# Editing a minibinder against a Spirosomataceae nucleotidyltransferase

The surface this binder covers on a nucleotidyltransferase from Spirosomataceae has two greasy helical patches, each with an exposed phenylalanine, along with strands and a loop rich in negatively charged aspartates. The binder, 63 residues long, lays two helices across it.

Target sequence: MHTRTINIIRNYFRNKPVRKAYIFGSYARNEQSKDSDLDILVDIDSNENVSLFEFGRMLEDLKELLKVDIDLVAEDGLSKHIKPFIDKDKILIYER

Starting binder: PDIEEVIYLRLLIERFEELYYKYLELKKNTTSKDDKEFAEKMAKRYKRMARKYEKALREYLAQ

A model of the two together, with the target as the first chain:
């Protein structure tokens, strides 16, 4: 994944209630195709009141900035069963 | 088929379906037309993702 893309994502999250952001899935494994969505996992500060509207807005903003379809997933919504699979591939791209 | 890969794909599908239903519920519970349209847009996106991974799982199992 290009350094420019990572920098855009990092700059976007600096003023958001996001503590950490990772990529996972096909982009993290370098297996993406033209039609692949960019899978992003975020660790949202649990003390912040982040609505589903704010969450969805972040997805749409990133889609517009990066010109690729975005799948945004919050870490606190993951079952403990899926975390090992995501943790195996995930790449940290932003940390507050 | 690697059973761990099947489990991973199923769990990911479930996560996207959960987000789909959360946005459908948001659409039901909001009063603004613009907010309803946004919630529906998000619901459709996560439903599309769930369908893509369901297809990928089906193809994996057919190998």
């Amino acid at each position: 994944m290009h350094t420019r893309t990572i920098n855009i994502i990092r700059n976007y999250f600096r003023n958001k209630p996001v503590r950490k952001a990772y990529i996972f899935g096909s982009y993290a494994r370098n297996e993406q195709s033209k039609d692949s969505d960019l899978d992003i996992l975020v660790d949202i500060d649990s003390n912040e009141n982040v609505s589903l509207f704010e969450f969805g807005r972040m997805l749409e903003d990133l889609k517009e900035l990066l010109k690729v379809d975005i799948d945004l997933v919050a870490e606190d919504g993951l079952s403990k069963h899926i975390k090992p699979f995501i943790d195996k591939d995930k790449i940290l791209i932003y940390e507050r | 088929p690697d059973i761990e890969e099947v489990i991973y794909l199923r769990l990911l599908i479930e996560r996207f379906e959960e987000l789909y239903y959360k946005y459908l519920e948001l659409k039901k519970n909001t009063t603004s037309k613009d907010d309803k349209e946004f919630a529906e847009k998000m619901a459709k996106r996560y439903k599309r993702m769930a369908r893509k991974y369901e297809k990928a799982l089906r193809e994996y199992l057919a190998q």

All structures and outcomes here are computed, not measured, with each effect judged by comparing how predicted interfaces score. Each mutant is made from the baseline, the best design so far, and every edit is to the binder.

## Arg48Lys and Met49Val

With Arg48Lys and Met49Val in the second helix, the modelled interface improves, and both are kept. Val49 rests against target Asp71 as methionine did, while Lys48 grazes target Asp69, where arginine had no stable partner. The binder's first helix also gains contacts with target Val73 and Ile86. Neither edit can be credited alone.

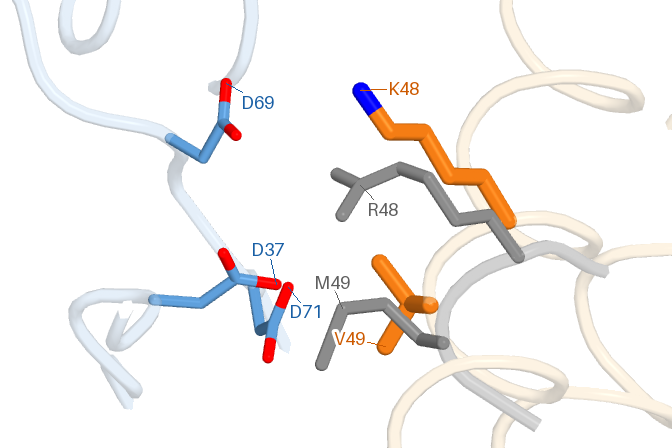
Met49Val and Arg48Lys near target Asp37, Asp69 and Asp71, with old side chains gray, new ones orange and target residues blue. These views use one predicted model apiece and draw its polar contacts as dashes; the text follows the consensus of the predictions, so the two can differ.

## Phe16Trp and Leu19Val

Phe16Trp and Leu19Val, in the first helix, score below the baseline and are dropped. Tryptophan keeps target Asp71 but loses Val73, and the shorter valine gives up a faint contact with target Leu72. Binder Tyr8 also leaves target Ile86, so thinner hydrophobic packing may be the cause.

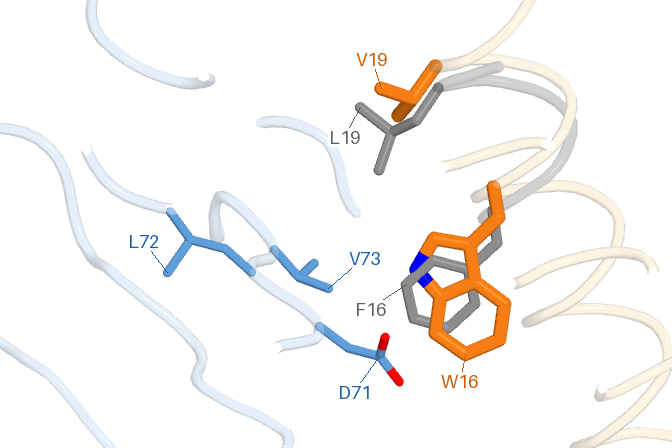
Phe16Trp and Leu19Val beside target Asp71, Leu72 and Val73.

## Thr30Asn and Lys48Arg

Thr30Asn in the connecting loop and the reversal Lys48Arg leave the score about level, so the baseline stands. Asn30 meets target Phe53 more fully than threonine did, and Arg48 forms salt bridges to target Asp37 and Asp69. Binder Arg45 gains a bridge to that same Asp69 while binder Lys52 loses one, suggesting that the charges partly trade partners.

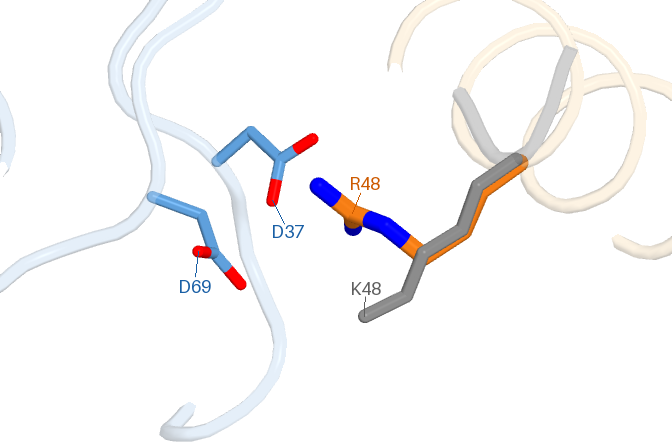
Lys48Arg with target Asp37 and Asp69.

## Asp35Ile and Arg45Asn

The modelled interface deteriorates sharply with Asp35Ile and Arg45Asn, both in the second helix, and they are discarded. In the baseline, binder Asp35 touches target Phe53, while Arg45 lies along target Leu59 and Lys63 and pairs with Glu60. The mutant cannot be placed reliably on the target, leaving no new contacts to explain the drop.

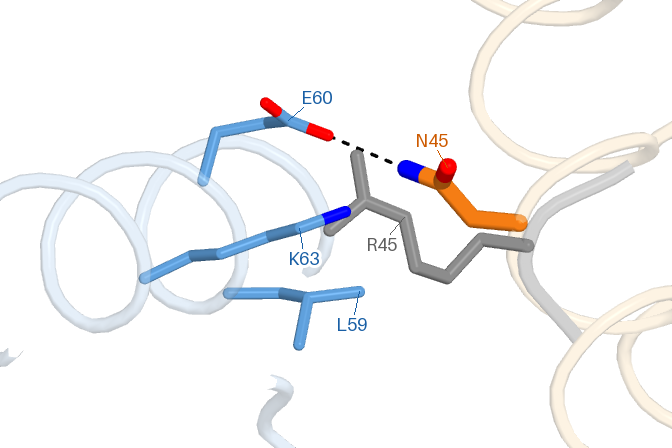
Arg45Asn with target Leu59, Glu60 and Lys63.

## Met42Val

Met42Val, in the second helix, scores above the baseline and replaces it. Methionine touched target Gly56 and Glu60; valine keeps Gly56, and binder Tyr23 now settles against that glycine too. Glycine has no side chain, so a shorter, branched residue opposite it may let the helices fit more closely.

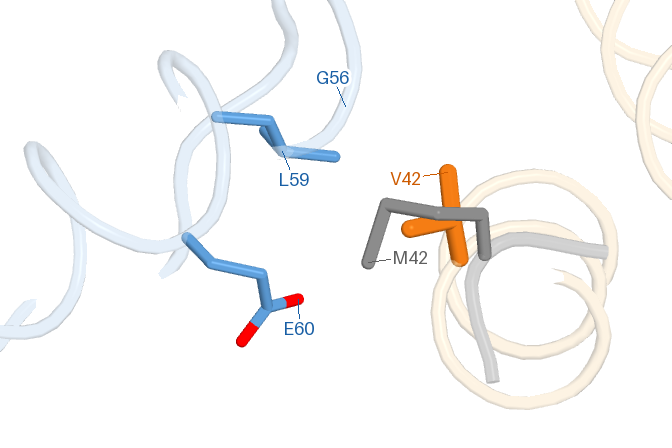
Met42Val opposite target Gly56, Leu59 and Glu60.

## Lys28Ala and Tyr53Lys

Together, Lys28Ala and Tyr53Lys improve the modelled interface and are carried forward. Position 28, in the first helix, stays clear of the target. On the second helix, tyrosine's hydrogen bond to target Asp39 gives way to lysine's salt bridges with Asp39 and Asp71. A positive charge among these acids is a plausible cause, though the edits are not tested separately.

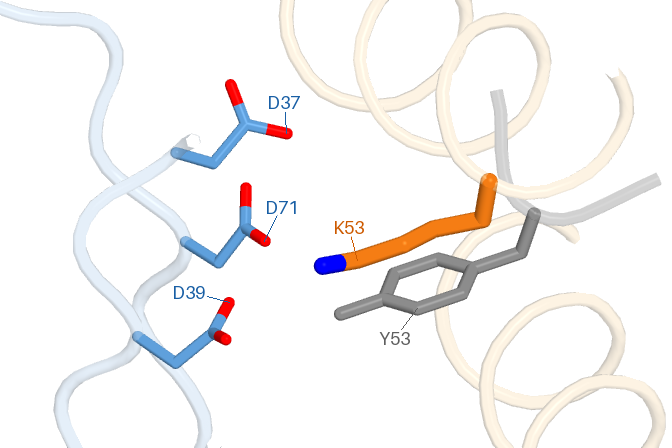
Tyr53Lys near target Asp37, Asp39 and Asp71.

## Ile7Phe, Thr30Phe and Phe38Trp

The mutant carrying Ile7Phe, Thr30Phe and Phe38Trp scores far below the baseline and is set aside. Beforehand, Ile7 meets target Phe85, Thr30 meets target Phe53, and Phe38 covers target Phe53, Gly56, Arg57 and Glu60. Every replacement is bulkier, so crowding is possible, but the predicted arrangement is too uncertain to tell.

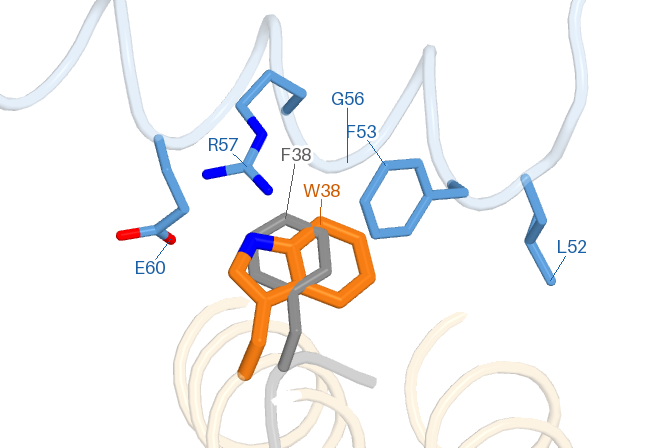
Phe38Trp with target Phe53, Gly56, Arg57 and Glu60.

## Glu4Asp and Arg45Ser

Glu4Asp and Arg45Ser lift the score and join the baseline. Asp4, early in the first helix, firms up a marginal contact with target Phe85. Arg45 paired with target Glu60 but also sat near the positive Lys63; serine hydrogen-bonds to both. Relief of that repulsion may contribute, although binder Phe16, Lys41 and Val49 give up some contact.

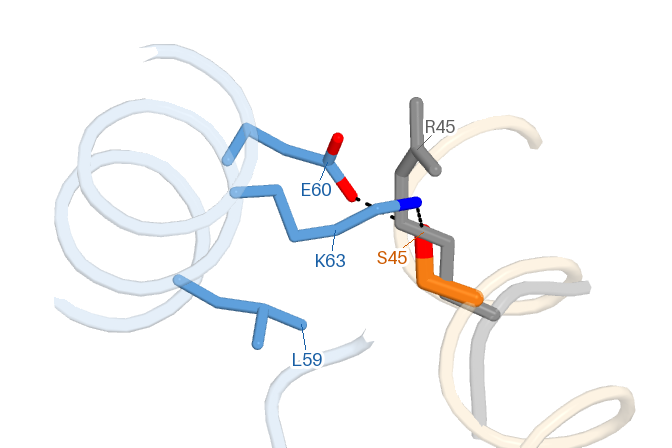
Arg45Ser beside target Leu59, Glu60 and Lys63.

## Glu14Lys, Lys22Ala and Ala56Val

The modelled interface improves with Glu14Lys, Lys22Ala and Ala56Val, and all are retained. Before and after, positions 14 and 56 have no lasting target contact, and position 22 only brushes target Leu52. Elsewhere, binder Leu12 reaches target Phe24 and binder Phe16 regains target Val73, so the benefit may be indirect.

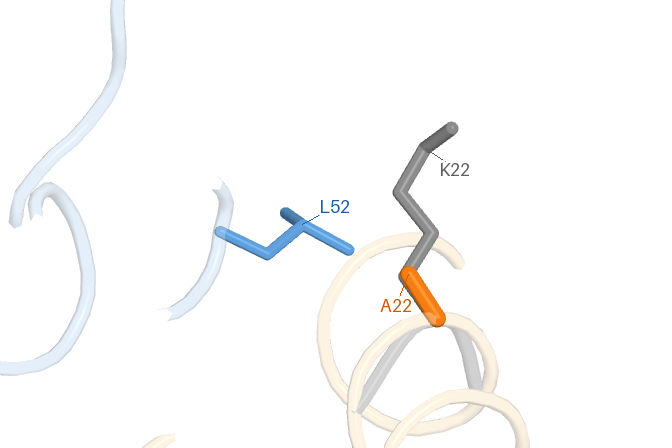
Lys22Ala near target Leu52.

## Glu18Asp

Glu18Asp scores below the baseline and is not kept. Neither residue at this first-helix position engages the target, yet binder Leu12 loses target Phe24. Aspartate generally suits the middle of a helix less well than glutamate, which could disturb packing some distance away.

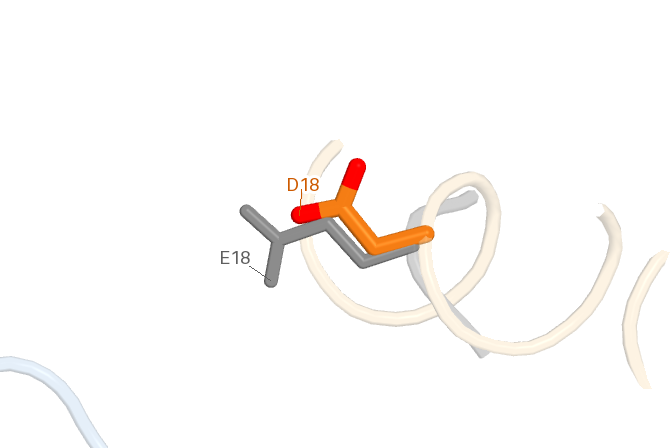
Glu18Asp, with no target residue close enough to draw.

## Glu5Gln, Leu12Met, Phe16Ala and Val42Ile

Combining Glu5Gln, Leu12Met, Phe16Ala and Val42Ile improves the modelled interface, giving a new baseline. Position 5 trades a glancing contact with target Arg29 for packing against Phe85. Met12 keeps leucine's target partners, Phe24 and Ile82, while Ala16 gives up target Asp71 and Val73. Ile42 holds target Gly56 and exchanges Glu60 for Leu59, a better hydrophobic match.

Binder Asp4 and Ile7 now reach target His81, as Ile7 leaves target Phe85 and binder Arg15 leaves target Gly77. The first helix seems to resettle, though no single edit can claim the gain.

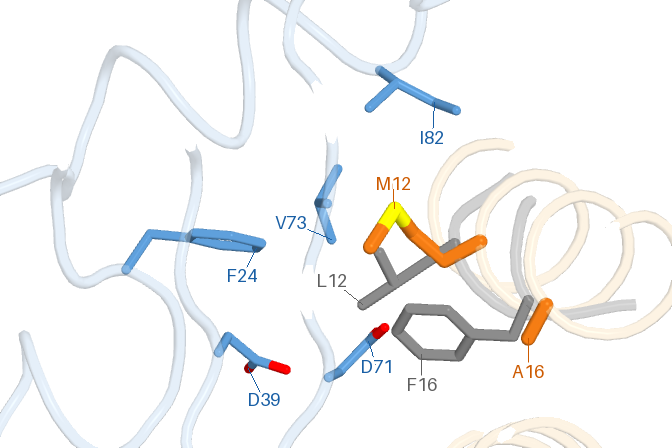
Leu12Met and Phe16Ala with target Phe24, Asp71, Val73 and Ile82.

## Leu26Met

Leu26Met, late in the first helix, makes little difference to the score, and leucine stays. Methionine keeps target Phe53 and adds Leu52, but binder Asp4 and Ile7 lose target His81, perhaps cancelling the benefit.

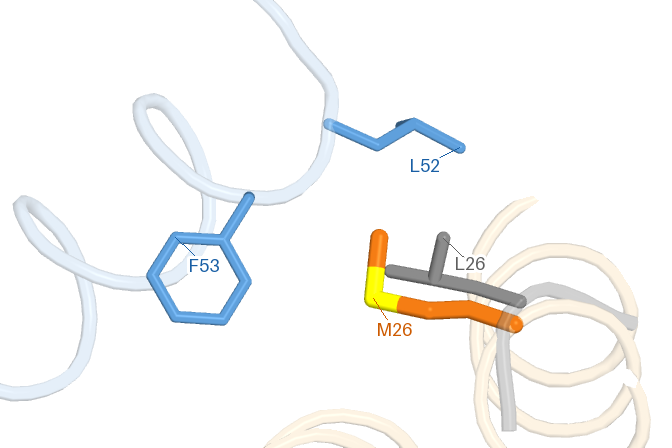
Leu26Met beside target Leu52 and Phe53.

## Asp4Asn

Asp4Asn scores on a par with the baseline and is not adopted. The neutral asparagine remains against target Phe85 but loses aspartate's packing and backbone hydrogen bond with His81. Neither those contacts nor the negative charge appears essential.

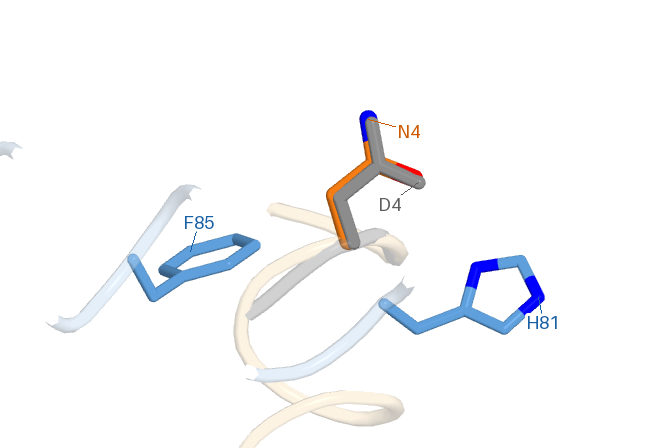
Asp4Asn with target His81 and Phe85.

## Leu11Ile, Tyr23Phe, Tyr46His and Lys52Pro

With Leu11Ile, Tyr23Phe, Tyr46His and Lys52Pro, the modelled interface deteriorates greatly, and the baseline is unchanged. Ile11 keeps target Ile82 but loses His81. Phe23 still lies against target Leu52 and Gly56 but lacks the hydroxyl that bonded to their backbone. His46 loses the hydrogen bond to target Leu72's backbone and scarcely reaches Leu59. Pro52 abandons target Asp35, Asp37 and Asp69, and may also distort its helix. The lost polar contacts are plausible causes, but their shares are unknown.

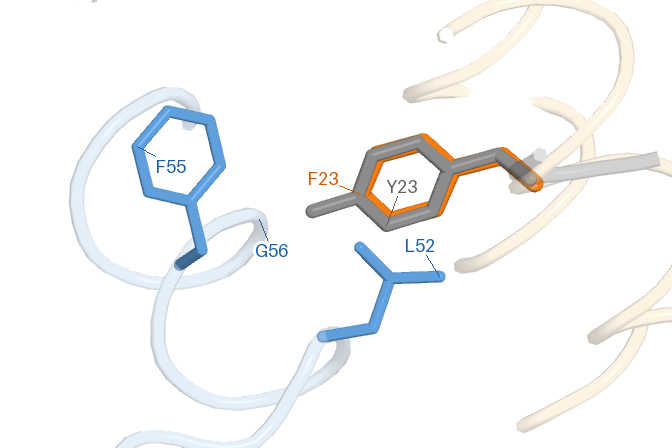
Tyr23Phe near target Leu52, Phe55 and Gly56.

## Phe38Met

The score holds roughly steady with Phe38Met, so phenylalanine remains. Methionine preserves the contacts with target Phe53, Arg57 and Glu60 while losing Gly56. A flexible hydrophobic chain can apparently do most of the ring's work.

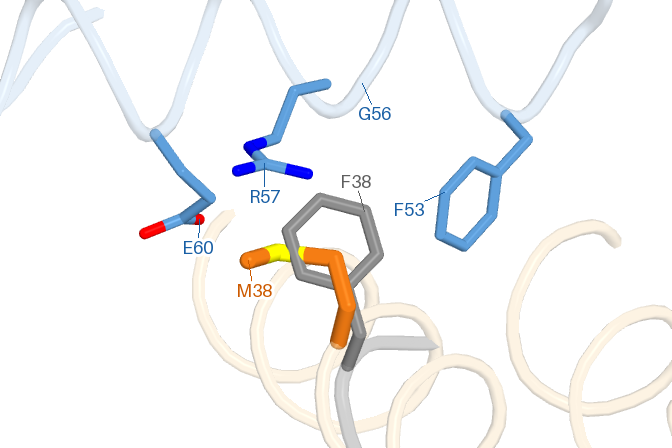
Phe38Met against target Phe53, Gly56, Arg57 and Glu60.

## Ile42Leu

Ile42Leu roughly ties the baseline and is left out. Leucine keeps target Gly56 and touches Glu60 in place of Leu59. Binder Ala39 gains target Phe53, while binder Asp4 and Ile7 lose target His81. Either branched side chain seems to fit here.

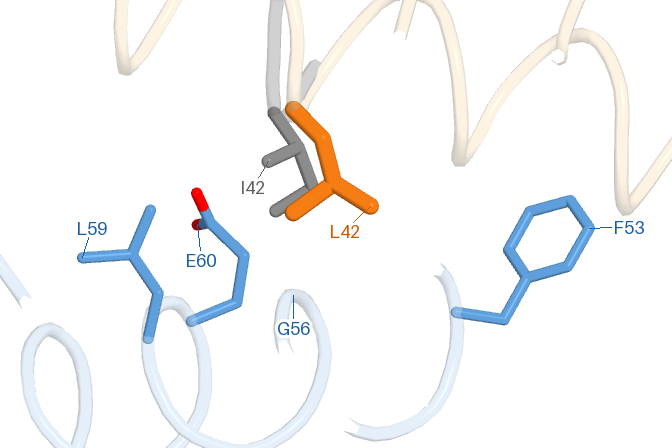
Ile42Leu with target Phe53, Gly56, Leu59 and Glu60.

## Gln5Leu, Asp35Pro, Phe38Trp and Tyr46Ile

Gln5Leu, Asp35Pro, Phe38Trp and Tyr46Ile send the score far below the baseline, and none is kept. In the baseline, Gln5 meets target Phe85, binder Asp35 and Phe38 share target Phe53, and Tyr46 bonds to target Leu72's backbone. The mutant has no trustworthy docked position. Tryptophan's bulk or the missing tyrosine hydroxyl could matter, but neither is isolated.

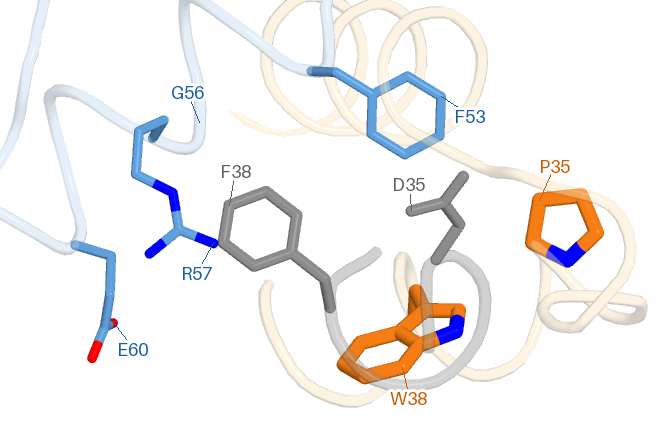
Phe38Trp and Asp35Pro, laid onto the earlier design's pose, near target Phe53, Gly56, Arg57 and Glu60.

## Leu11Phe

Leu11Phe leaves the modelled interface about as good as before, so the baseline keeps leucine. The ring retains target Ile82 and swaps His81 for Leu78, while binder Asp4 loses target His81 and Gln5 loses target Phe85. The added bulk seems only to redistribute the packing.

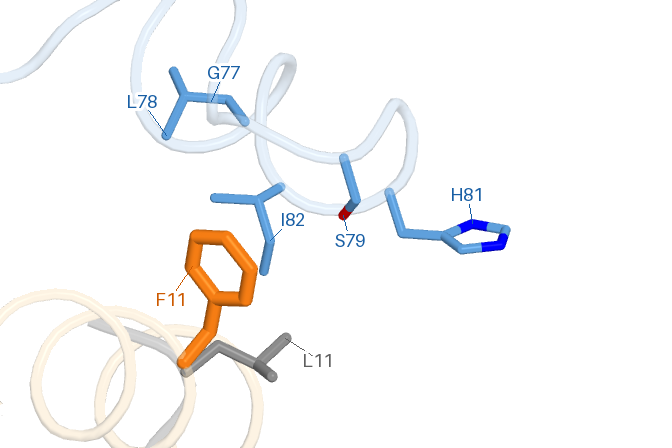
Leu11Phe near target Leu78, His81 and Ile82.

## What this target wants from a binder

The best design is the baseline completed by Glu5Gln, Leu12Met, Phe16Ala and Val42Ile. It scores far above the start, with a confidently predicted interface.

Final binder: PDIDQVIYLRLMIKRAEELYYAYLELKANTTSKDDKEFAEKIAKSYKKVARKKEKVLREYLAQ

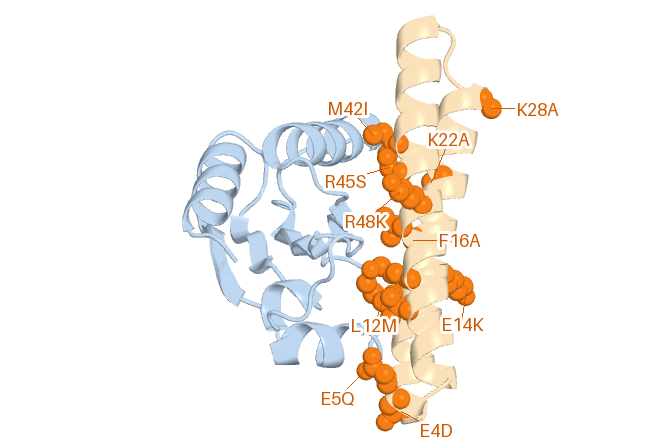
The final complex, with the target pale blue, the binder pale orange and side chains that differ from the start as orange spheres.

The predictions favor hydrophobic cover on both greasy patches. Binder Tyr8, Leu11 and Met12 gather around target Ile82, with Tyr8 also reaching Phe85. Binder Leu26 and Phe38 cover target Phe53, and methionine serves about equally at either position. Opposite target Gly56, position 42 suits a branched aliphatic residue.

The favored polar contacts include binder Tyr23 and Tyr46 bonding to the target's backbone, neutral Ser45 beside target Lys63, and lysines at 48, 52 and 53 facing the target's aspartates. Extra salt bridges do not automatically raise the score.

The predictions disfavor aspartate at binder position 18, even though it lies off the interface. They also suggest caution with tryptophan at 16 or 38, replacing binder Asp35, putting proline in a helix and removing the hydroxyls at 23 and 46, although each of those warnings rests on mutants with several edits.